Mutations of a minibinder against a DsrE/DsrF-like family protein

The target is a DsrE/DsrF-like family protein from Pseudoxanthobacter.

Target sequence: MATGAARPIPAPPLRRTLASIAALALATFAMPNAAVAASKAATEAPSSRPGDKVYILIGQHDPIKFSNALKAGGDFLAAGSGKGRVFEIALTGRGILLAIPGSTTAQRDYIAAKRAHPELRLLVCKETADVLQKANKRRIPYLPGVRIAPCRDLLANYSKDGYQRALGF

Starting minibinder sequence: MEEAAAGVNLRVHLRIMRIRRRLERRDGRAPAAFLRLFERWSERSSRRTVAGDDDEDEAILAEFEALLD

Predicted structure:
């Protein structure tokens, strides 16, 4: 004789109701004097220092290396928040395929990293992009936030602009 | 080198990457057979100076598609 055990009915969902759309009277009490004081306290300008600008080069279609670079770049930018840090991934050669929608398994990682860290930059080598476009006889879309720029003098320009190359690759 | 991209048939490459994503959803990872085919295709396309040999690329694409079965 197997009698079904009583099944407890799940508790109703927790009160998540933050239905406070009636904050009109509260929101209009802005503190203009605090805004003036805050603008004075926010006069510190971010500045770049040695080691605050980092780049890496990726010349092959290697989604794992790209994902690792995105993680390392995010950690670098987070550790220097407010210090004007920049992390740039430069894609050359077949590496430019990493920046084409549908061409990498790390696309989601890029979108998330760029959203979390707007200072993270992705550069596509223009000369290589032009070769790929000509070879395929069509316009080639790239991921959002990509900068297509000449890469002939890339290393010299990085050095001139105070970038250091990332280690570990 | 800029010319490393000259041999890439992007239409075929994107189809291969779609197959990779389907295999990863099915199996949890890209199988070793896929990775071997991808290395062969990548080496061949990187040695080419033009991307216009669709018959050869369609043959290897058929090998990739067979992995879905």
């Amino acid at each position: 004789m197997a009698t079904g055990a009583a099944r407890p009915i799940p508790a109703p969902p927790l009160r998540r109701t933050l239905a406070s759309i009636a904050a009109l009277a509260l929101a209009t009490f802005a503190m203009p004097n605090a805004a003036v004081a805050a603008s004075k306290a926010a006069t510190e300008a971010p500045s770049s220092r040695p080691g605050d600008k980092v780049y890496i080069l990726i010349g092959q279609h290697d989604p794992i290396k790209f994902s690792n670079a995105l993680k390392a770049g995010g950690d670098f930018l987070a550790a220097g928040s407010g210090k004007g840090r920049v992390f740039e991934i430069a894609l050359t050669g077949r590496g430019i395929l990493l920046a084409i929608p549908g061409s990498t398994t790390a696309q989601r990682d890029y979108i998330a990293a760029k959203r979390a860290h707007p200072e993270l930059r992705l550069l596509v080598c223009k000369e290589t992009a032009d070769v790929l476009q000509k070879a395929n006889k069509r316009r080639i879309p790239y991921l959002p936030g990509v900068r297509i720029a000449p890469c002939r003098d890339l290393l010299a320009n990085y050095s001139k602009d105070g970038y250091q190359r990332a280690l570990g690759f | 080198m800029e010319e490393a991209a000259a041999g890439v048939n992007l239409r075929v490459h994107l189809r291969i990457m779609r197959i990779r994503r389907r295999l990863e959803r099915r199996d949890g990872r890209a199988p070793a057979a896929f990775l071997r085919l991808f290395e062969r295709w990548s080496e061949r396309s990187s040695r080419r100076t033009v991307a216009g040999d669709d018959d050869e690329d369609e043959a290897i694409l058929a090998e990739f598609e067979a992995l879905l079965d």

All structures and effects on binding described here are computed predictions, not laboratory measurements.

1. The first candidate changes binder glutamate 2 to histidine. Glu2, in the first helix, rests against Glu127, Thr128 and Val131 on a target helix. The mutation is predicted to be tolerated, with no clear change, and the starting design remains the parent sequence. His2 makes no persistent contact with the target, which suggests that the glutamate's packing contributes little.

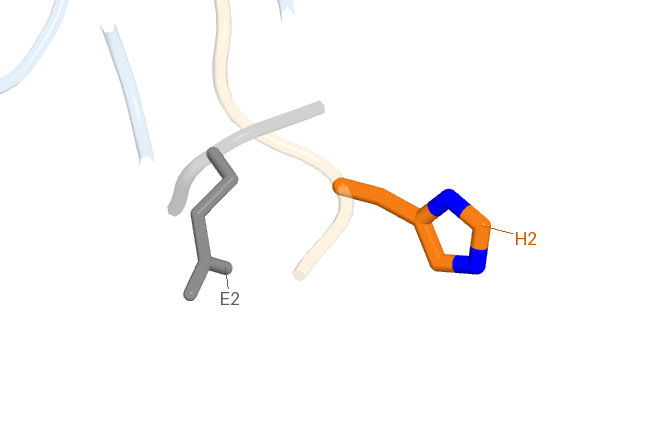
Glutamate 2 to histidine, overlaid on the candidate's pose, with no target residue near enough to draw; close-ups show old side chains in gray, new ones in orange and target residues in blue. These views use one predicted model apiece and draw its polar contacts as dashes; the discussion ignores those that don't recur across predictions.

2. Histidine 13, in the binder's second helix, is mutated to phenylalanine. The histidine lies against target His61 and Leu97 and forms a hydrogen bond with target Ser103. This candidate is superior by the score and becomes the parent sequence. Phe13 gives up the hydrogen bond but packs against all of those residues. Elsewhere, the backbone of binder Ala4 gains a hydrogen bond to target Arg94 and binder Arg21 meets target Thr105, while binder Leu14 and Met17 lose contact with target Gly102 and Thr104, respectively. A flat, nonpolar ring probably suits the surface beside Leu97 and costs less to remove from water than histidine does.

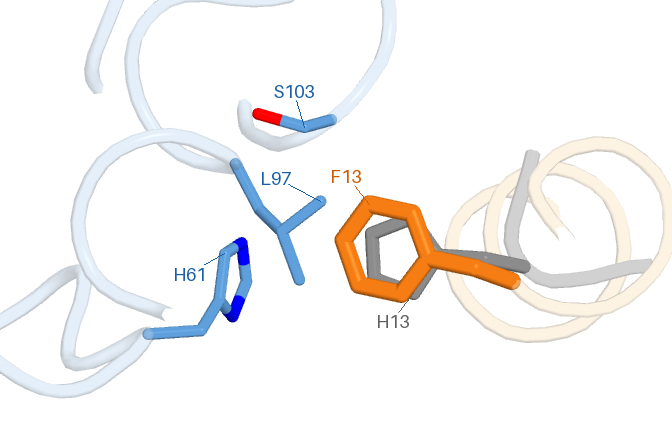
Histidine 13 to phenylalanine, with target His61, Leu97 and Ser103.

3. This candidate combines serine 46 to asparagine with alanine 51 to serine. Ser46, in the third helix, grazes target Arg94, and Ala51, in a loop, sits against target Ala135. The pair brings a large predicted loss and is discarded. The binder has no reliable placement on the target, so the new contacts cannot be read and neither mutation can be singled out.

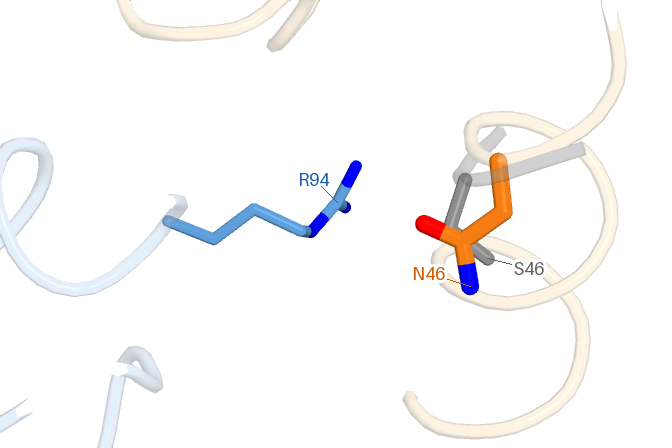
Serine 46 to asparagine, superposed on the parent's pose, with target Arg94.

4. Valine 8 is changed to serine and phenylalanine 13 to isoleucine. Val8, in the loop after the first helix, packs against target Leu97 and Leu132, and its backbone forms a hydrogen bond with target Asn136. Phe13 covers target His61, Leu97 and Ser103. The candidate is far inferior by the score, and the parent sequence stands. No dependable complex is modelled. Both mutations shrink side chains that meet Leu97, so a weakened hydrophobic center is a plausible cause, although their shares are unknown.

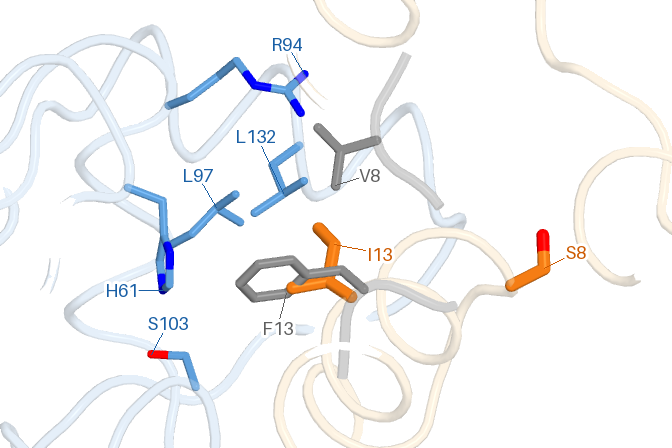
Valine 8 to serine and phenylalanine 13 to isoleucine, superposed on the parent's pose, with target His61, Arg94, Leu97, Ser103 and Leu132.

5. Two mutations are made together, methionine 1 to glutamine and methionine 17 to glutamine. Met1, at the binder's amino terminus, touches target Thr92, while Met17, a helical turn beyond Phe13, lies on target His61 and Ser103. The combination is predicted to be severely damaging and is not kept. The binder's position becomes uncertain. Glutamine is close to methionine in length but polar, so the loss of nonpolar packing at either site may be responsible.

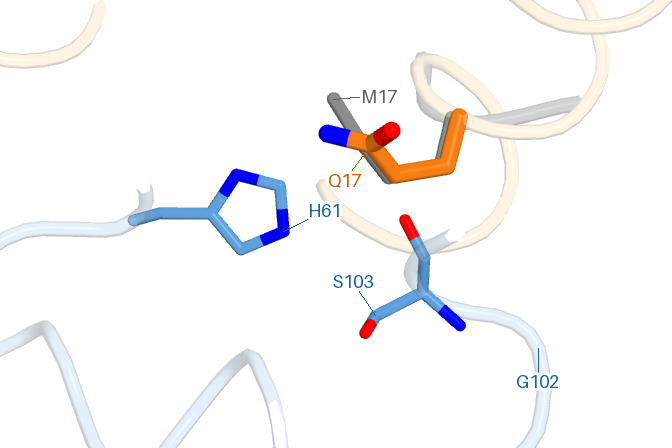
Methionine 17 to glutamine, superposed on the parent's pose, with target His61, Gly102 and Ser103.

6. Serine 46, which only brushes target Arg94, is mutated to glutamate. The candidate is about level with the parent sequence by the score and does not replace it. Glu46 packs against Arg94, forms a salt bridge with it and makes a hydrogen bond to target Gln60. These additions may only repay the cost of immobilizing a flexible, well-hydrated side chain.

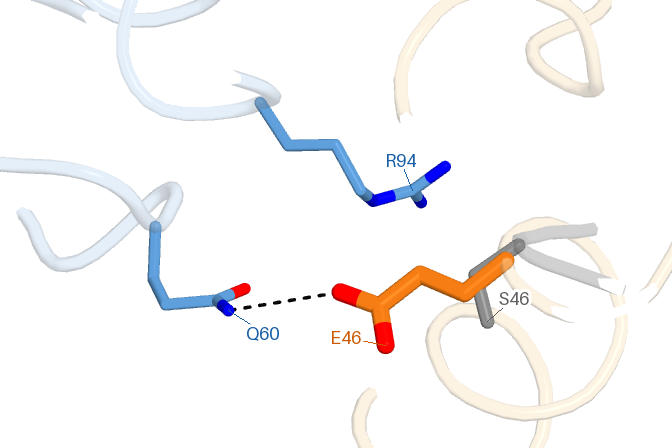
Serine 46 to glutamate, with target Gln60 and Arg94.

7. Arginine 11 to isoleucine is paired with phenylalanine 13 to isoleucine. In the second helix, Arg11 has marginal contact with target Arg138, and Phe13 sits against target His61, Leu97 and Ser103. A large predicted loss follows, leaving the parent sequence in place. The model finds no convincing binding arrangement. Ile13 is shared with candidate 4, which casts suspicion on removal of the ring, though neither candidate tests it alone.

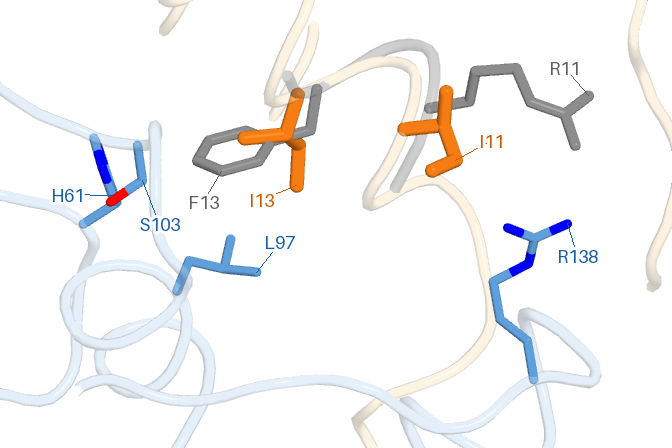
Arginine 11 to isoleucine and phenylalanine 13 to isoleucine, superposed on the parent's pose, with target His61, Leu97, Ser103 and Arg138.

8. The mutations here are serine 42 to threonine and alanine 51 to serine. Ser42, in the third helix, lightly touches target Arg94, and Ala51 meets target Ala135. By the score the candidate is much inferior, and it is set aside. The binder adopts a different pose, with Thr42 grazing target Gln164 and Ser51 making no lasting contact. Ser51 also appears in candidate 3, so a hydroxyl may be unwelcome beside the methyl group of Ala135, but the accompanying mutations leave this unproven.

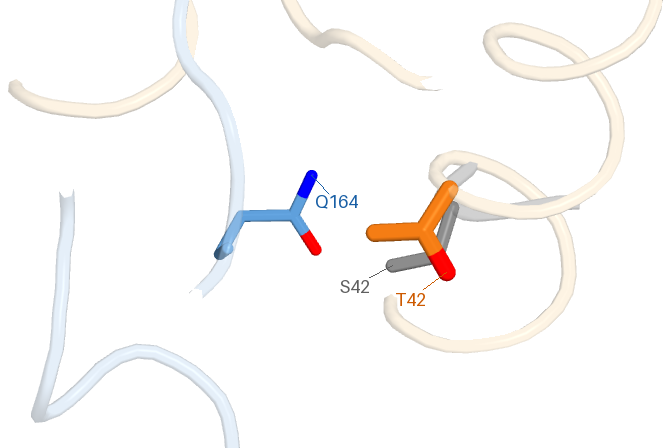
Serine 42 to threonine, overlaid on the candidate's pose, with target Gln164.

9. Leucine 10, early in the second helix, becomes tyrosine. The leucine packs against target loop residues Ile100 and Ile140, and its backbone forms a hydrogen bond with target Asn136. The mutation is predicted to be tolerated without clear benefit, and the parent sequence is retained. Tyr10 preserves these interactions and extends its packing to target Asn136, Arg138 and Pro141, but binder Ala5 loses contact with target Leu132. The site appears to have room for a ring, with the added contact perhaps offset by that loss.

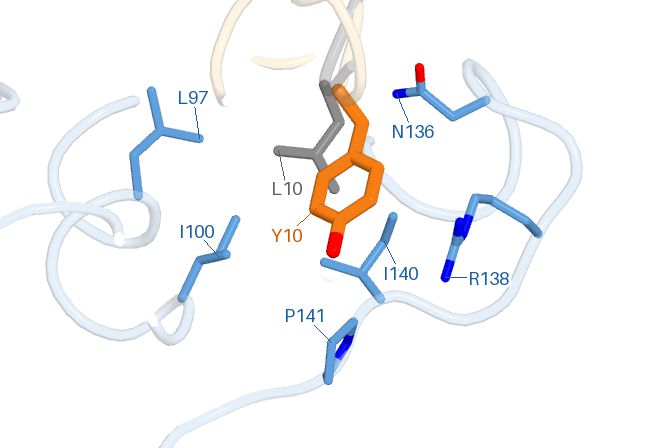
Leucine 10 to tyrosine, with target Leu97, Ile100, Asn136, Arg138, Ile140 and Pro141.

10. Alanine 51, the loop residue against target Ala135, is changed to arginine. Neither a gain nor a loss is predicted, so the parent sequence stays. Arg51 still meets Ala135 and adds packing and a hydrogen bond with target Asn136, while binder Glu2 loses contact with target Val131. Small size is evidently not required here; the arginine's hydrocarbon stem may stand in for the alanine methyl group.

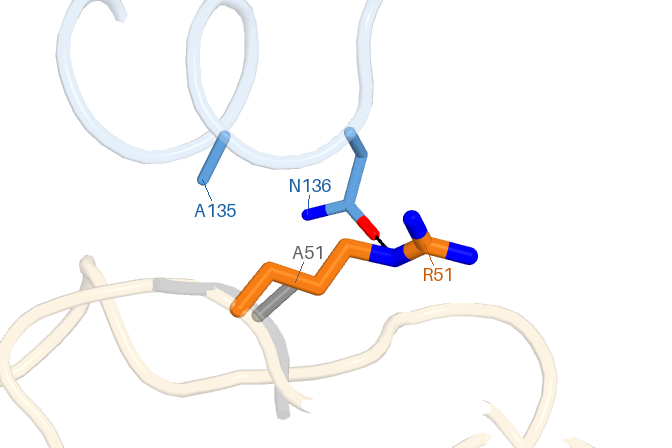
Alanine 51 to arginine, with target Ala135 and Asn136.

11. This candidate carries arginine 11 to alanine and methionine 17 to valine. Arg11 skims target Arg138, and Met17 rests on target His61 and Ser103. The pair is predicted to be strongly damaging and is dropped. Ala11 only grazes target Asn136 and Arg138. Val17 contacts target Gly102 and Ser103 but not His61, and binder Leu10 loses target Ile100. Valine is shorter than methionine and less favorable in a helix, which could explain the result, although the mutation is not isolated.

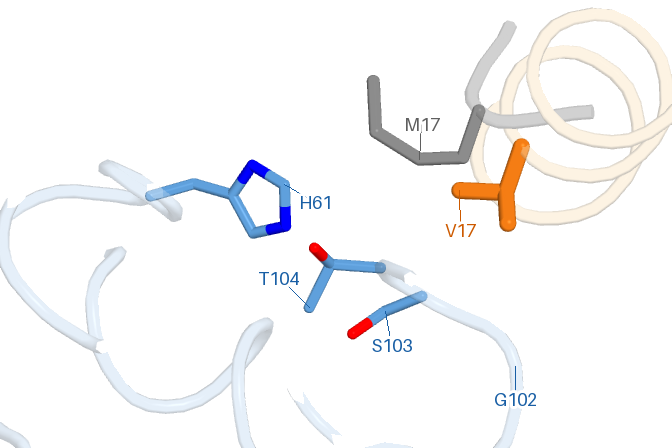
Methionine 17 to valine, with target His61, Gly102, Ser103 and Thr104.

12. Glutamate 2 to alanine is combined with phenylalanine 38 to methionine. Glu2 lies along target Glu127, Thr128 and Val131, and Phe38, in the third helix, packs against target His61. The result is a predicted loss, and neither mutation is carried forward. Ala2 keeps contact with Glu127 and Val131, Met38 has no stable target contact, and binder Ala4 stops packing against target Arg94. Since histidine is tolerated at position 2, removal of the Phe38 ring is the likelier cause, though this is an inference.

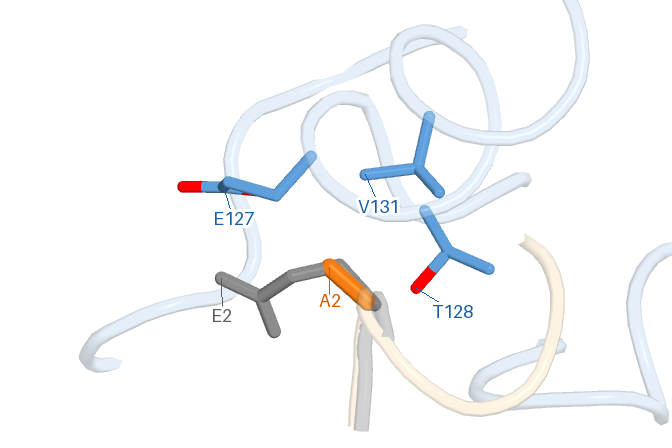
Glutamate 2 to alanine, with target Glu127, Thr128 and Val131.

13. Alanine 4 is mutated to tyrosine and phenylalanine 13 to leucine. Ala4, in the first helix, packs against target Arg94 and forms a backbone hydrogen bond with it; Phe13 contacts target His61, Leu97 and Ser103. The candidate is far inferior to the parent sequence by the score and is not adopted. The pose changes, leaving Tyr4 without a consistent partner and Leu13 faintly touching target Val54 and Phe76. Either crowding near Arg94 or loss of the ring could displace the binder.

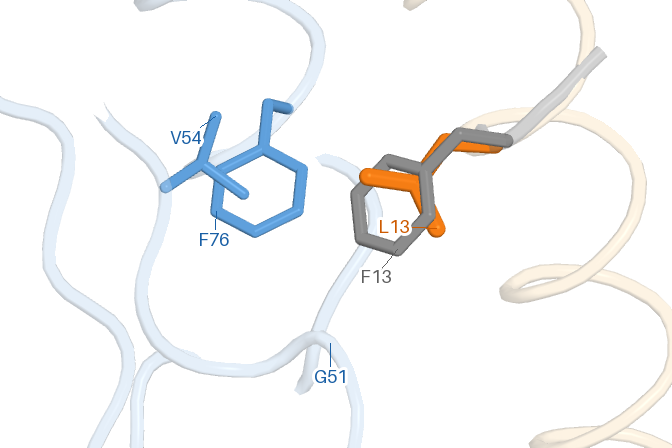
Phenylalanine 13 to leucine, overlaid on the candidate's pose, with target Gly51, Val54 and Phe76.

14. Arginine 11, at the fringe of target Arg138, is changed to tyrosine. The prediction is essentially neutral, and the parent sequence is kept. Tyr11 just reaches target Asn136, and binder Arg21 gains packing against target Gly102. The arginine therefore seems dispensable, which points toward the partner mutations in candidates 7 and 11 without clearing isoleucine or alanine at position 11.

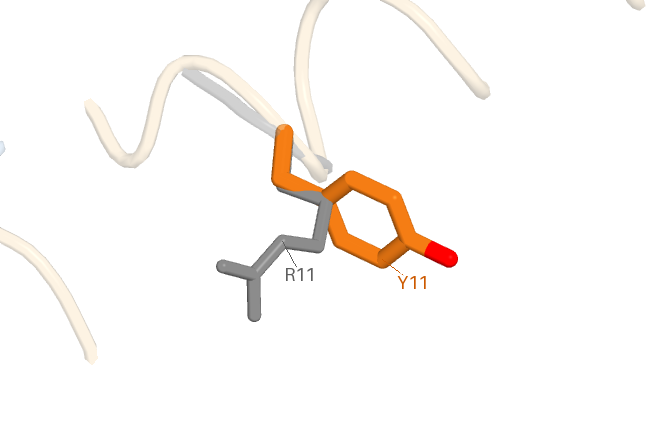
Arginine 11 to tyrosine, overlaid on the candidate's pose, with no target residue near enough to draw.

15. Alanine 5 to leucine is made together with tryptophan 41 to methionine. Ala5, in the first helix, touches target Leu132, and Trp41, in the third, has slight contact with target Arg94. The combination is predicted to be damaging and is not retained. Leu5 reaches target Arg94, Ile96, Thr128 and Leu132, and binder Leu14 gains target Ile100, but Met41 holds no target contact. Binder Ala4, Val8 and Ala51 lose their packing with target Arg94, Leu97 and Ala135, respectively. Leucine may wedge the surfaces apart, or the tryptophan may be needed to support the binder's fold.

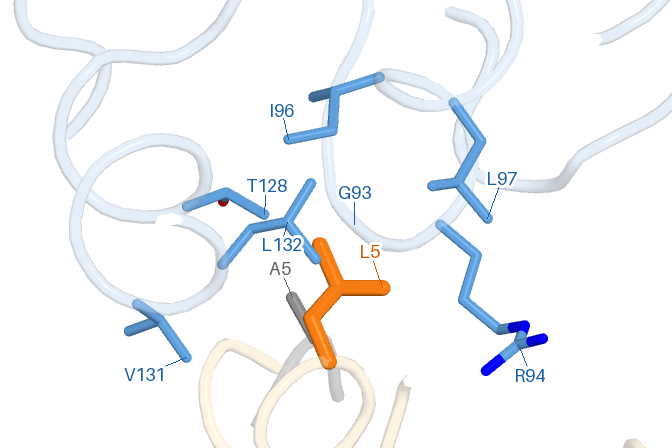
Alanine 5 to leucine, with target Gly93, Arg94, Ile96, Leu97, Thr128, Val131 and Leu132.

16. Serine 46, on the margin of target Arg94, becomes aspartate. The predicted loss is large, and the parent sequence is unchanged. Asp46 forms a salt bridge with Arg94, but the backbone hydrogen bond from binder Ala4 to that arginine disappears. Glutamate forms such a bridge without penalty, so charge alone is an unlikely cause. The shorter aspartate may draw Arg94 away from Ala4, and it is also less suited to a helix.

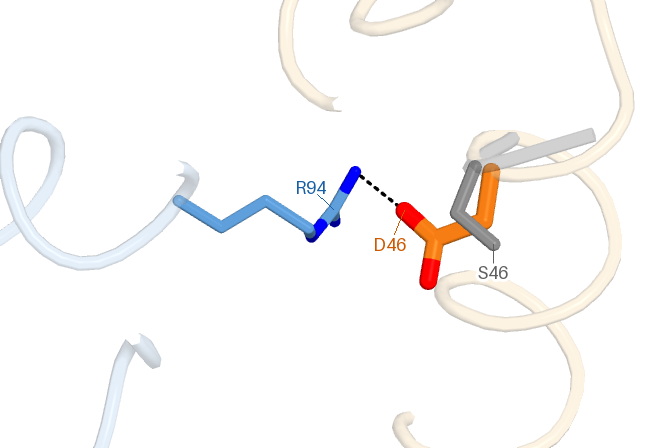
Serine 46 to aspartate, with target Arg94.

17. Phenylalanine 13, seated against target His61, Leu97 and Ser103, is mutated to leucine with no other change. This is predicted to be highly damaging, and the parent sequence keeps Phe13. The binder moves to another pose, in which Leu13 packs against target Phe76. This mutation alone could thus account for candidate 13. Histidine and phenylalanine both support the original pose, whereas no candidate with leucine or isoleucine does, suggesting that the site needs a flat ring and not merely a hydrophobic group.

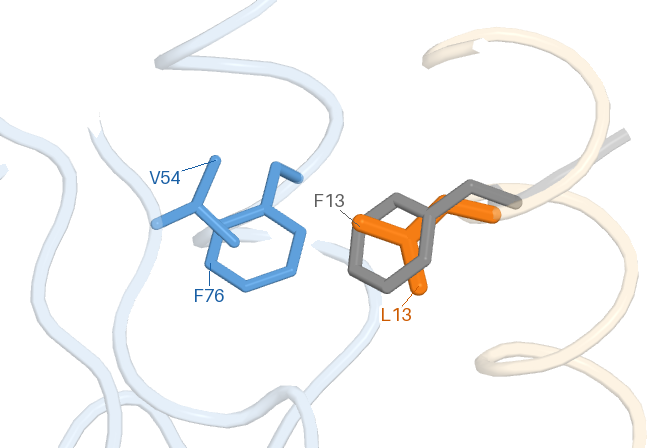
Phenylalanine 13 to leucine, overlaid on the candidate's pose, with target Val54 and Phe76.

18. Alanine 5, which contacts target Leu132, is changed to valine. The mutation is predicted to be advantageous, and this candidate, carrying Val5 and Phe13, becomes the parent sequence. Val5 keeps Leu132 and adds target Arg94, Thr128 and Val131. Its compact branched side chain probably fills space that alanine leaves empty, without the disturbance to neighboring contacts seen in the candidate with leucine.

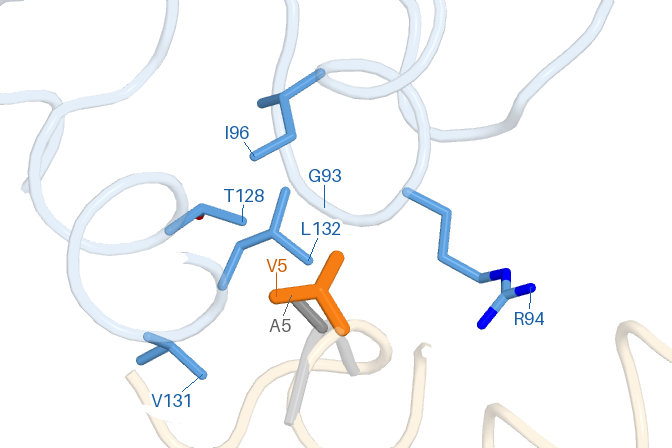
Alanine 5 to valine, with target Gly93, Arg94, Ile96, Thr128, Val131 and Leu132.

19. Glutamate 2 to proline is combined with arginine 11 to aspartate. In the current parent sequence, neither residue maintains contact with the target. The pair gives a predicted gain, and both mutations are carried forward. Pro2 packs against target Glu127, Thr128 and Val131, and Asp11 forms a salt bridge with target Arg138. Proline fits well at the start of a helix and removes a negative charge near Glu127, while aspartate replaces a like charge near Arg138 with an opposite one. Either or both may supply the gain.

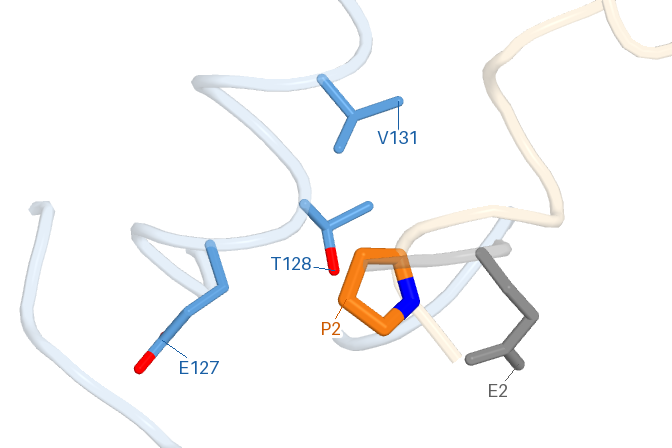
Glutamate 2 to proline, overlaid on the candidate's pose, with target Glu127, Thr128 and Val131.

Candidate 19 is the best design overall, far superior to the starting sequence by the score and with a confidently predicted interface. It carries glutamate 2 to proline, alanine 5 to valine, arginine 11 to aspartate and histidine 13 to phenylalanine.

Final minibinder sequence: MPEAVAGVNLDVFLRIMRIRRRLERRDGRAPAAFLRLFERWSERSSRRTVAGDDDEDEAILAEFEALLD

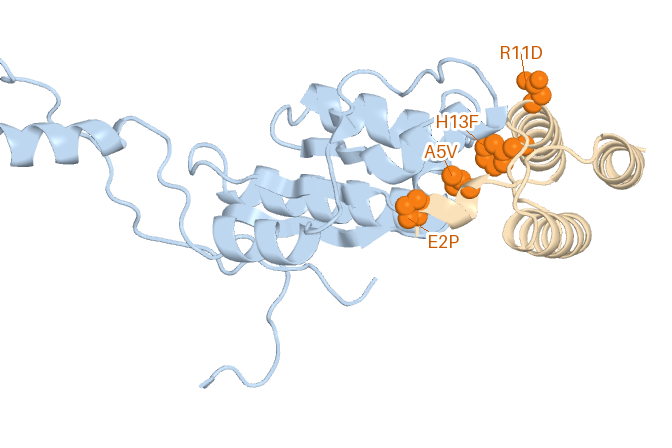
The whole final complex, with the target in pale blue, the binder in pale orange and the side chains that differ from the start as orange spheres.

Against this target, the predictions most clearly favor an aromatic ring at binder position 13, facing target His61, Leu97 and Ser103, and a compact hydrophobic side chain at position 5, facing target Arg94, Thr128, Val131 and Leu132. Pro2 on the target helix and Asp11 opposite target Arg138 are favored as a pair. Binder Val8 and Leu10 supply nonpolar packing against target Leu132, Ile100 and Ile140, with backbone hydrogen bonds to target Asn136; tyrosine also fits at position 10. Binder Ala4 and Ser45 form hydrogen bonds with target Arg94, Met17 and Arg21 lie along the target's Gly102 to Thr105 segment, and Ala51 meets target Ala135, although the individual importance of these residues is not established.

The predictions disfavor leucine at binder position 13 and aspartate at position 46, each tested alone. Evidence from paired mutations also argues for caution with isoleucine at 13, serine at 8 or 51, leucine at 5, and replacement of Met17, Phe38 or Trp41. Extra polar contacts from positions 46 and 51 bring no predicted gain, so the favored approach is to improve the fit of the hydrophobic center while preserving the backbone hydrogen bonds around it.